Interviewer: The target is a thioredoxin-like fold domain-containing protein: MTKQNIKVLGSGCATCETLYNKVLAVAKEIEPTTEVEYSTDISKIVELGAMSSPVFAINDKIITAGRIPDDEEIKTAILENSKI

The starting binder is a nanobody, numbered sequentially rather than by an antibody scheme: QVQLVESGGGLVQAEGSLRLSCLVSGDDSNFLFMGWYRQAPGKQREFVARILKSGKTMYADSVRGRFTISKDNSKKTLYLQMGSLQPEDTAVYYCRLLLKGNYWGQGTQVTVSS

Backbone model:
């Protein structure tokens, strides 16, 4: 069945970790068993076609790059792009 | 406080149709989404469909084109119109409302015979 992939890509800096924690908190509000991938592999950022970090992506679609969206933006993105 | 009551489940032959209803009692004015999930015997509960406050809808790949979610605000009822039913759609179907809290109905059994 369909596996949903919510991920945060970045360098491991404080901004990247902040984004990850925000995305994880919102995702778990929607579905407590949800996992969010966090990766510091820069090649993944390049593979998605992103020009900035951190990257918030859902099912390989870039939602934001180079900034931290607020909670409402994260919530909307997950609800519109993920089947959890 | 919010309560959800599903109805409309039952036994239907393959290629048949059913409409599930979910009556909402209580204040649902600030909901994030309403939706349907299902759980087949021995499997994890899975997403079926959701409708957002904006009216935007989303469907699991396995039901896209066959199922339609809708909401009648005047009746405070969420619907799932299920068409072209297959034995694989056999499950308990749950209505869900996400607000400040997470609300689930009791579930309604849908059984699709071949």
């Amino acid at each position: 069945m369909t596996k949903q992939n919510i991920k945060v890509l970045g360098s491991g800096c404080a901004t990247c970790e902040t984004l990850y924690n925000k995305v994880l908190a919102v995702a778990k509000e929607i579905e407590p068993t949800t996992e969010v991938e966090y990766s510091t592999d820069i090649s993944k950022i390049v593979e998605l076609g992103a020009m900035s970090s951190p990257v918030f992506a859902i099912n390989d679609k870039i939602i934001t790059a180079g900034r931290i969206p607020d909670d409402e933006e994260i919530k909307t993105a997950i609800l519109e792009n993920s089947k959890i | 406080q919010v309560q959800l009551v599903e109805s409309g489940g039952g036994l239907v032959q393959a290629e048949g149709s059913l409409r599930l209803s979910c009556l909402v009692s209580g204040d649902d004015s600030n909901f994030l989404f309403m939706g349907w999930y299902r759980q087949a015997p021995g499997k994890q509960r899975e997403f079926v469909a959701r409708i957002l406050k904006s009216g935007k809808t989303m469907y699991a790949d396995s039901v896209r084109g066959r199922f339609t979610i809708s909401k009648d605000n005047s009746k405070k009822t969420l619907y799932l119109q299920m068409g072209s039913l297959q034995p694989e759609d056999t499950a308990v179907y749950y209505c869900r409302l996400l607000l400040k809290g997470n609300y689930w109905g009791q579930g309604t059994q849908v059984t699709v015979s071949s």

Where do they meet?

Designer: Every structure here is a computed model, and every outcome a prediction rather than a measurement. Binder Leu32, Phe33, Leu52 and Lys56 meet a target helix carrying Lys75, Leu79 and Glu80. Binder Tyr37, Phe47, Arg50, Met58 and Asp61 engage the target's tail, Ser82 to Ile84, while binder Arg96 reaches target Ile30.

Interviewer: Suppose the first step introduces K56Y. What happens to binding?

Designer: Predicted binding decreases. Lys56, in CDR2, forms a salt bridge with target Glu80. Tyrosine still rests against that residue and hydrogen-bonds to its backbone, which apparently does not repay the lost charge pairing.

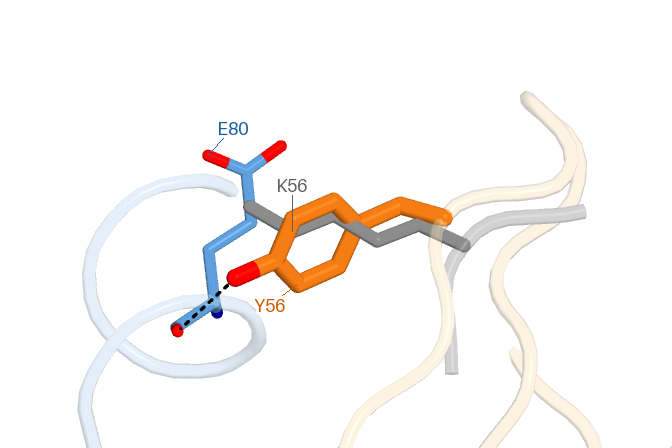
K56Y beside target Glu80, with the old side chain gray, the new one orange and the target blue. Dashes in these pictures mark polar contacts in a single prediction; the text goes by what most predictions agree on, which may be fewer bonds.

Interviewer: Tighter or looser after L52E?

Designer: Far looser, by prediction. Leu52 in CDR2 lies against target Leu79 and Glu80, and the variant has no reliable placement. Glutamate probably suits neither a greasy neighbor nor a negative one.

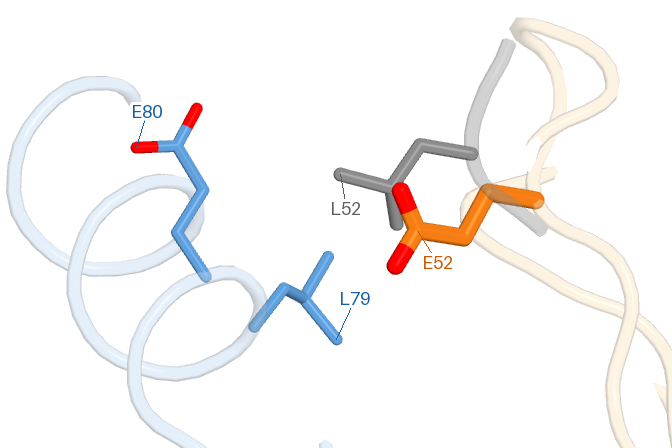
L52E beside target Leu79 and Glu80.

Interviewer: True or false: R96F weakens binding.

Designer: True, it is predicted to be much weaker, with no dependable pose. Arg96 in CDR3 hydrogen-bonds to the backbone of target Ile30, which a phenyl ring cannot do.

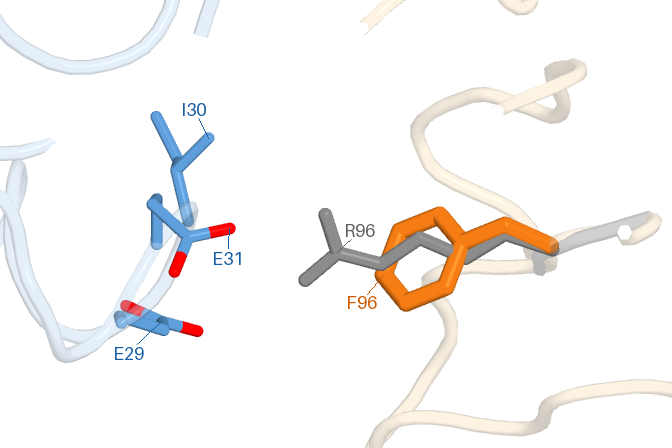
R96F overlaid on the earlier pose, near target Glu29, Ile30 and Glu31.

Interviewer: Would you estimate that L52I+Y59R strengthens, weakens or preserves binding?

Designer: Preserves it, by this prediction, so the starting design remains the current lead. Ile52 keeps leucine's contacts with target Leu79 and Glu80, as befits a similar hydrophobe. Binder position 59 only grazes target Lys83 either way.

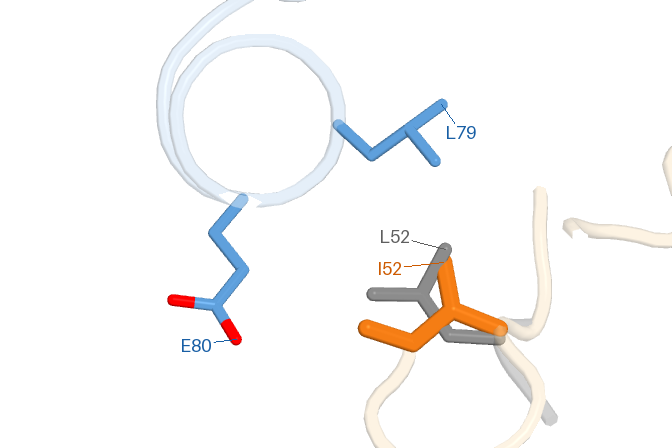
L52I beside target Leu79 and Glu80.

Interviewer: Is binding better after Y59S+R96T+L98A, or not?

Designer: Not. It is modeled as far worse, with no clear pose. Tyr59 only brushes target Lys83, and Leu98 target Glu29 and Ile30. Losing Arg96's backbone bond is therefore my suspect, though the replacements are not separated.

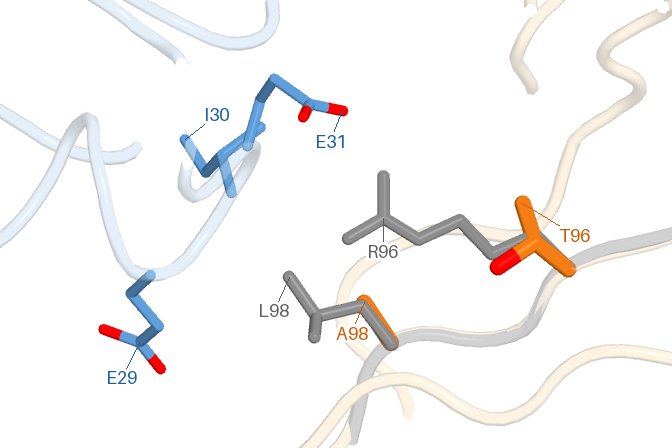
R96T+L98A overlaid on the earlier pose, near target Glu29, Ile30 and Glu31.

Interviewer: Does F33L+R50G+L98N enhance binding?

Designer: No, expected binding drops sharply and the placement becomes uncertain. Phe33 and Arg50 both press on target Leu79, and Arg50 bonds to the target backbone at Leu79, Ser82 and Ile84. Glycine has no side chain to do that, but all three replacements may contribute.

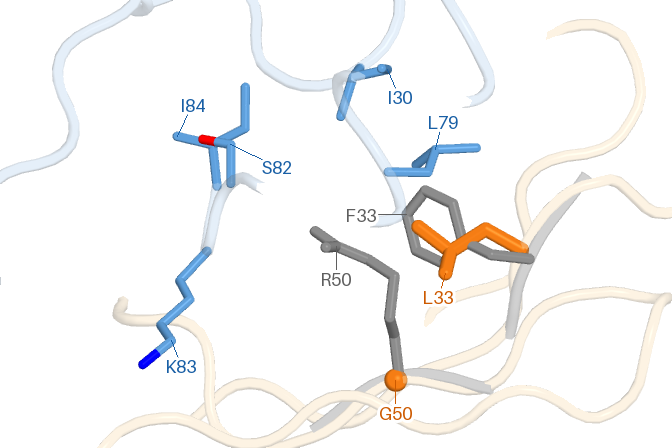
R50G+F33L overlaid on the earlier pose, near target Ile30, Leu79 and Ser82 to Ile84.

Interviewer: What happens with K56N?

Designer: Predicted binding falls steeply, leaving no trustworthy pose. Asparagine, like tyrosine, cannot form the salt bridge with target Glu80, suggesting that the charge matters in this design.

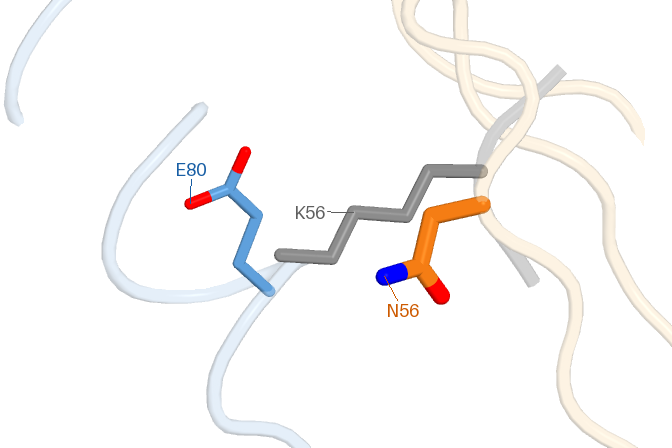
K56N beside target Glu80.

Interviewer: Tighter or looser after M58L?

Designer: Tighter in the model, and this becomes the current lead. Met58 in CDR2 stretches along target Glu80 to Lys83, whereas leucine settles on Lys83 alone. A less flexible, branched side chain may fit better, but the contacts do not explain the gain.

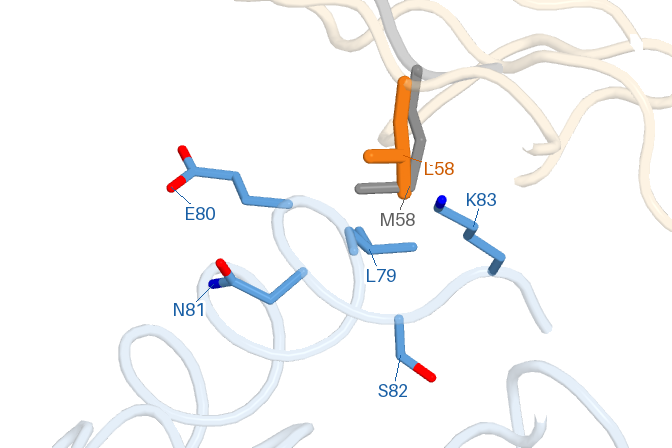
M58L beside target Leu79 to Lys83.

Interviewer: True or false: adding L32D+L98F weakens binding.

Designer: False, predicted binding strengthens, and both join the current lead. In CDR1, Asp32 gives up leucine's contact with target Lys75. In CDR3, Phe98 reaches target Leu79, where Leu98 has no steady contact. Covering that hydrophobe plausibly helps, though neither replacement is isolated.

The interface also shifts. Phe33 gains target Glu80, while Tyr59 and Leu99 make backbone hydrogen bonds to target Lys83 and Lys75, respectively. Leu52 leaves target Leu79, and Lys56 loses target Glu80, salt bridge included.

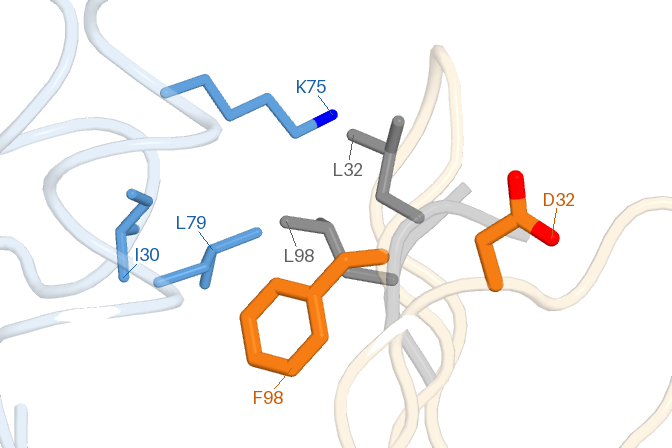
L98F+L32D near target Ile30, Lys75 and Leu79.

Interviewer: What is your estimate for R50L+R96Y+L99E?

Designer: It greatly weakens predicted binding, and no convincing pose emerges. Both arginines that grip the target backbone are gone, a likely cause. Leu99 bonds to target Lys75 through its own backbone, so glutamate's role is less clear.

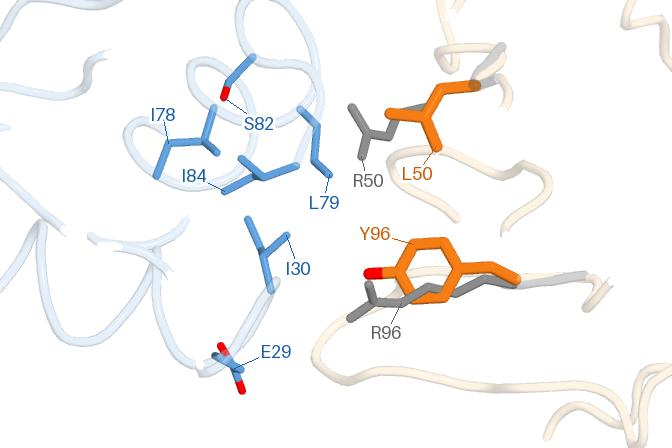
R50L+R96Y overlaid on the earlier pose, near target Ile30, Leu79, Ser82 and Ile84.

Interviewer: Is binding better after N30D+K56R?

Designer: Not better; it is predicted to be about the same, and neither is kept. Neither position holds the target steadily before or after, which may be why.

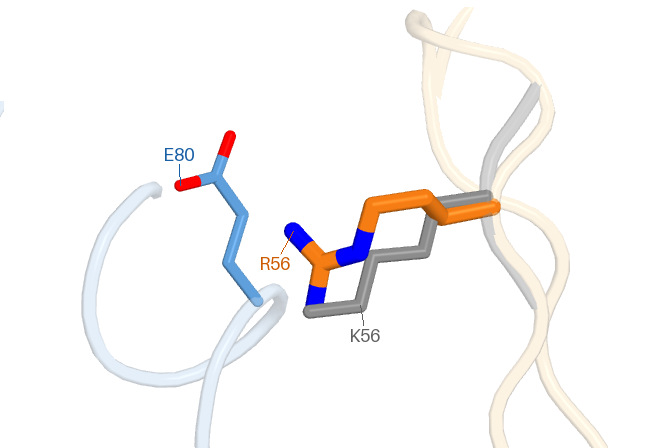
K56R near target Glu80.

Interviewer: Does D32V+L52Y enhance binding?

Designer: No, computed binding is greatly reduced, without a settled pose. Asp32 has no lasting contact, while Leu52 sits against target Glu80. Tyrosine may be too bulky there, though valine could share the blame.

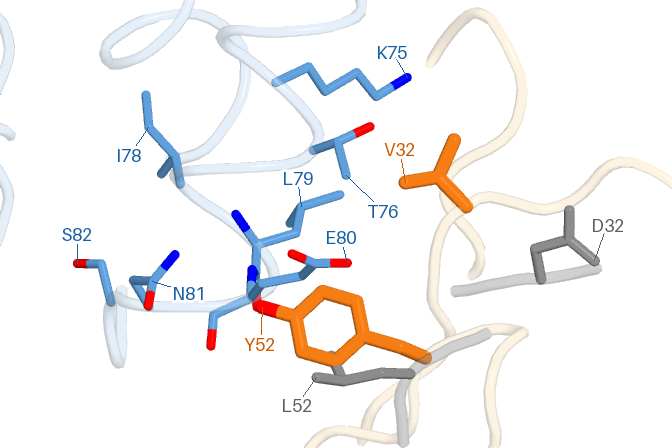
L52Y+D32V overlaid on the earlier pose, near target Lys75, Leu79 and Glu80.

Interviewer: Suppose we introduce R96L+F98T. What happens?

Designer: Expected binding decreases sharply, and the pose is unresolved. Leucine cannot reproduce Arg96's hydrogen bond to target Ile30, and threonine offers target Leu79 much less surface than Phe98. Either loss could matter.

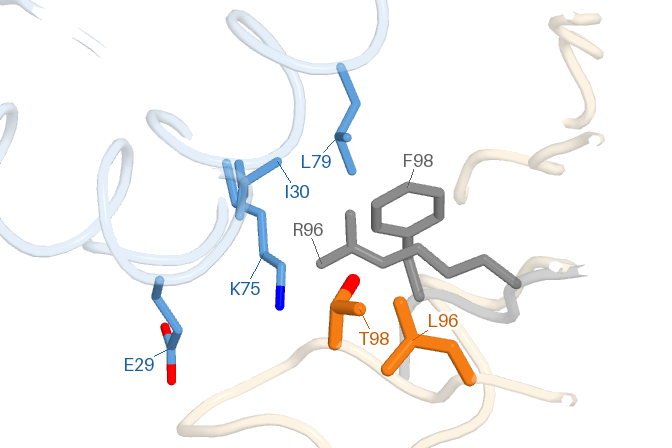
F98T+R96L near target Glu29, Ile30, Lys75 and Leu79.

Interviewer: Tighter or looser after L58E+N102L?

Designer: Much looser by prediction, with no reliable arrangement. Leu58 now skims target Leu79, Glu80 and Ser82, where another acid may be repelled. Replacing Asn102 in CDR3 may also cost its bond to the backbone of target Glu29.

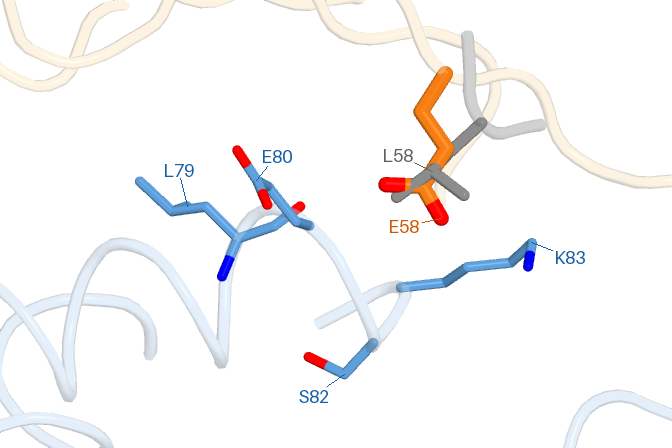
L58E near target Leu79, Glu80, Ser82 and Lys83.

Interviewer: True or false: F98I weakens binding.

Designer: False; modeled binding barely shifts, and Phe98 stays. Isoleucine also covers target Leu79 and adds a backbone hydrogen bond to target Lys75, so an aromatic ring seems unnecessary.

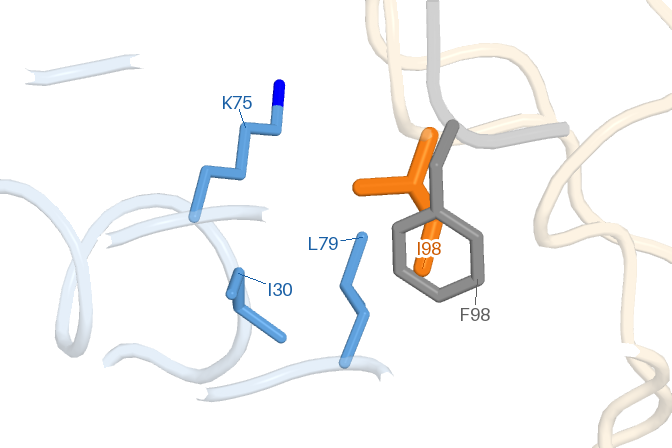
F98I near target Ile30, Lys75 and Leu79.

Interviewer: Does R50M+L52V strengthen, weaken or preserve binding?

Designer: Weakens it greatly, by this prediction, leaving the placement in doubt. Methionine is long but cannot donate Arg50's hydrogen bonds to the target backbone. The shorter Val52 may also fall short of target Glu80.

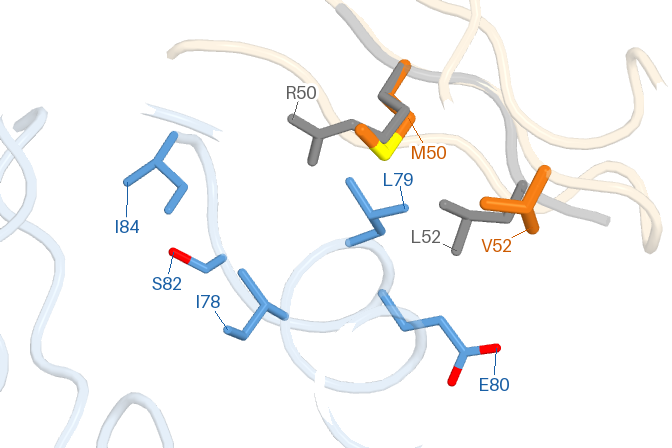
R50M+L52V overlaid on the earlier pose, near target Leu79, Glu80, Ser82 and Ile84.

Interviewer: Is binding better after F33L+L58Y+Y59F?

Designer: No, it is computed to be far worse, with no firm pose. Phe33 in CDR1 spans target Thr76, Leu79 and Glu80, and leucine may cover less. Tyr58 may crowd the target's tail, while Phe59 could in principle keep the backbone bond to target Lys83. Their effects cannot be untangled.

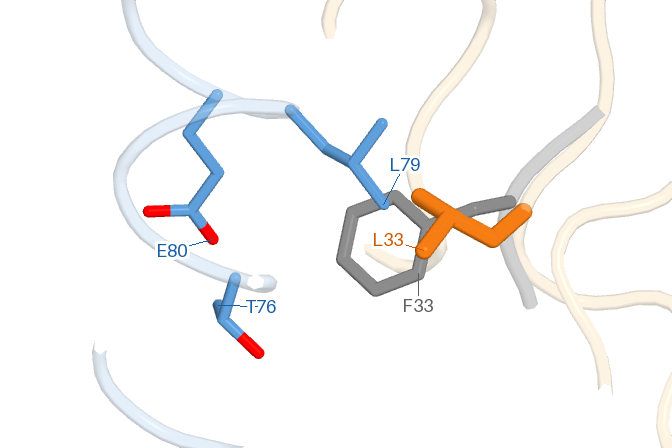
F33L overlaid on the earlier pose, near target Thr76, Leu79 and Glu80.

Interviewer: Does K56R+L58I+G101D enhance binding?

Designer: Yes, predicted binding improves, making this the current lead. Arg56 bonds to the backbone of target Glu80, where lysine has no steady hold. Ile58 trades glancing contacts for packing against target Lys83, and Asp101, unlike glycine, grazes target Lys75, perhaps drawn by its charge. Binder Phe98 and Asn102 also gain that lysine, and binder Arg64 no longer sits near the like-charged target Lys83. No single replacement can take the credit.

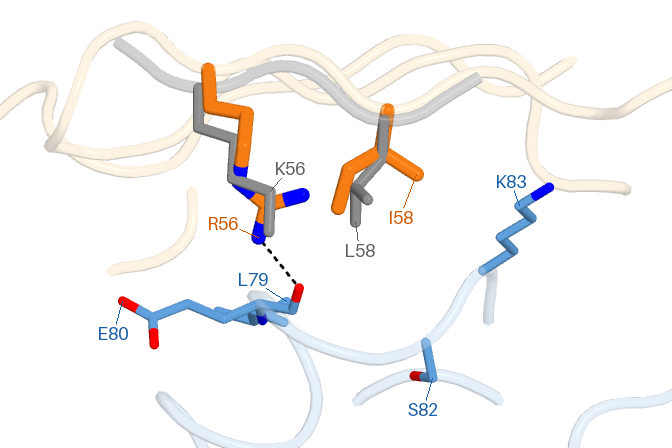
L58I+K56R near target Leu79, Glu80, Ser82 and Lys83.

Interviewer: Which design comes out best overall?

Designer: That one, carrying L32D+K56R+M58I+L98F+G101D. It is predicted to bind far better than the start, with moderate confidence in its interface: QVQLVESGGGLVQAEGSLRLSCLVSGDDSNFDFMGWYRQAPGKQREFVARILKSGRTIYADSVRGRFTISKDNSKKTLYLQMGSLQPEDTAVYYCRLFLKDNYWGQGTQVTVSS

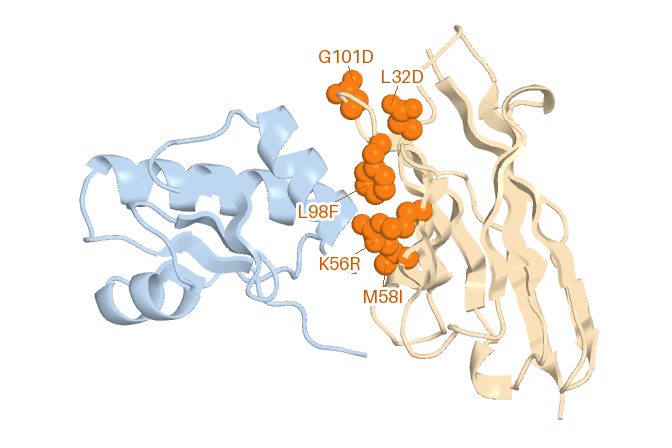
The final complex, with the target pale blue, the binder pale orange and side chains that differ from the start as orange spheres.

Interviewer: So what does this target want from a binder?

Designer: The predictions favor arginines at binder positions 50 and 96, bonding to the target backbone around the tail and Ile30. Every step replacing either fares far worse, though only Arg96 is changed alone. They also favor hydrophobic cover over the target helix bearing Leu79: Phe33, leucine or isoleucine at 52, and phenylalanine or isoleucine at 98. A branched hydrophobe suits binder position 58 and a long, positive side chain suits 56, while framework Tyr37, Phe47 and Asp61, never varied, hold the target's tail.

They disfavor glutamate at binder position 52, and possibly 58, near target Glu80. Tyrosine at either position also looks risky, although that evidence comes only from combined replacements.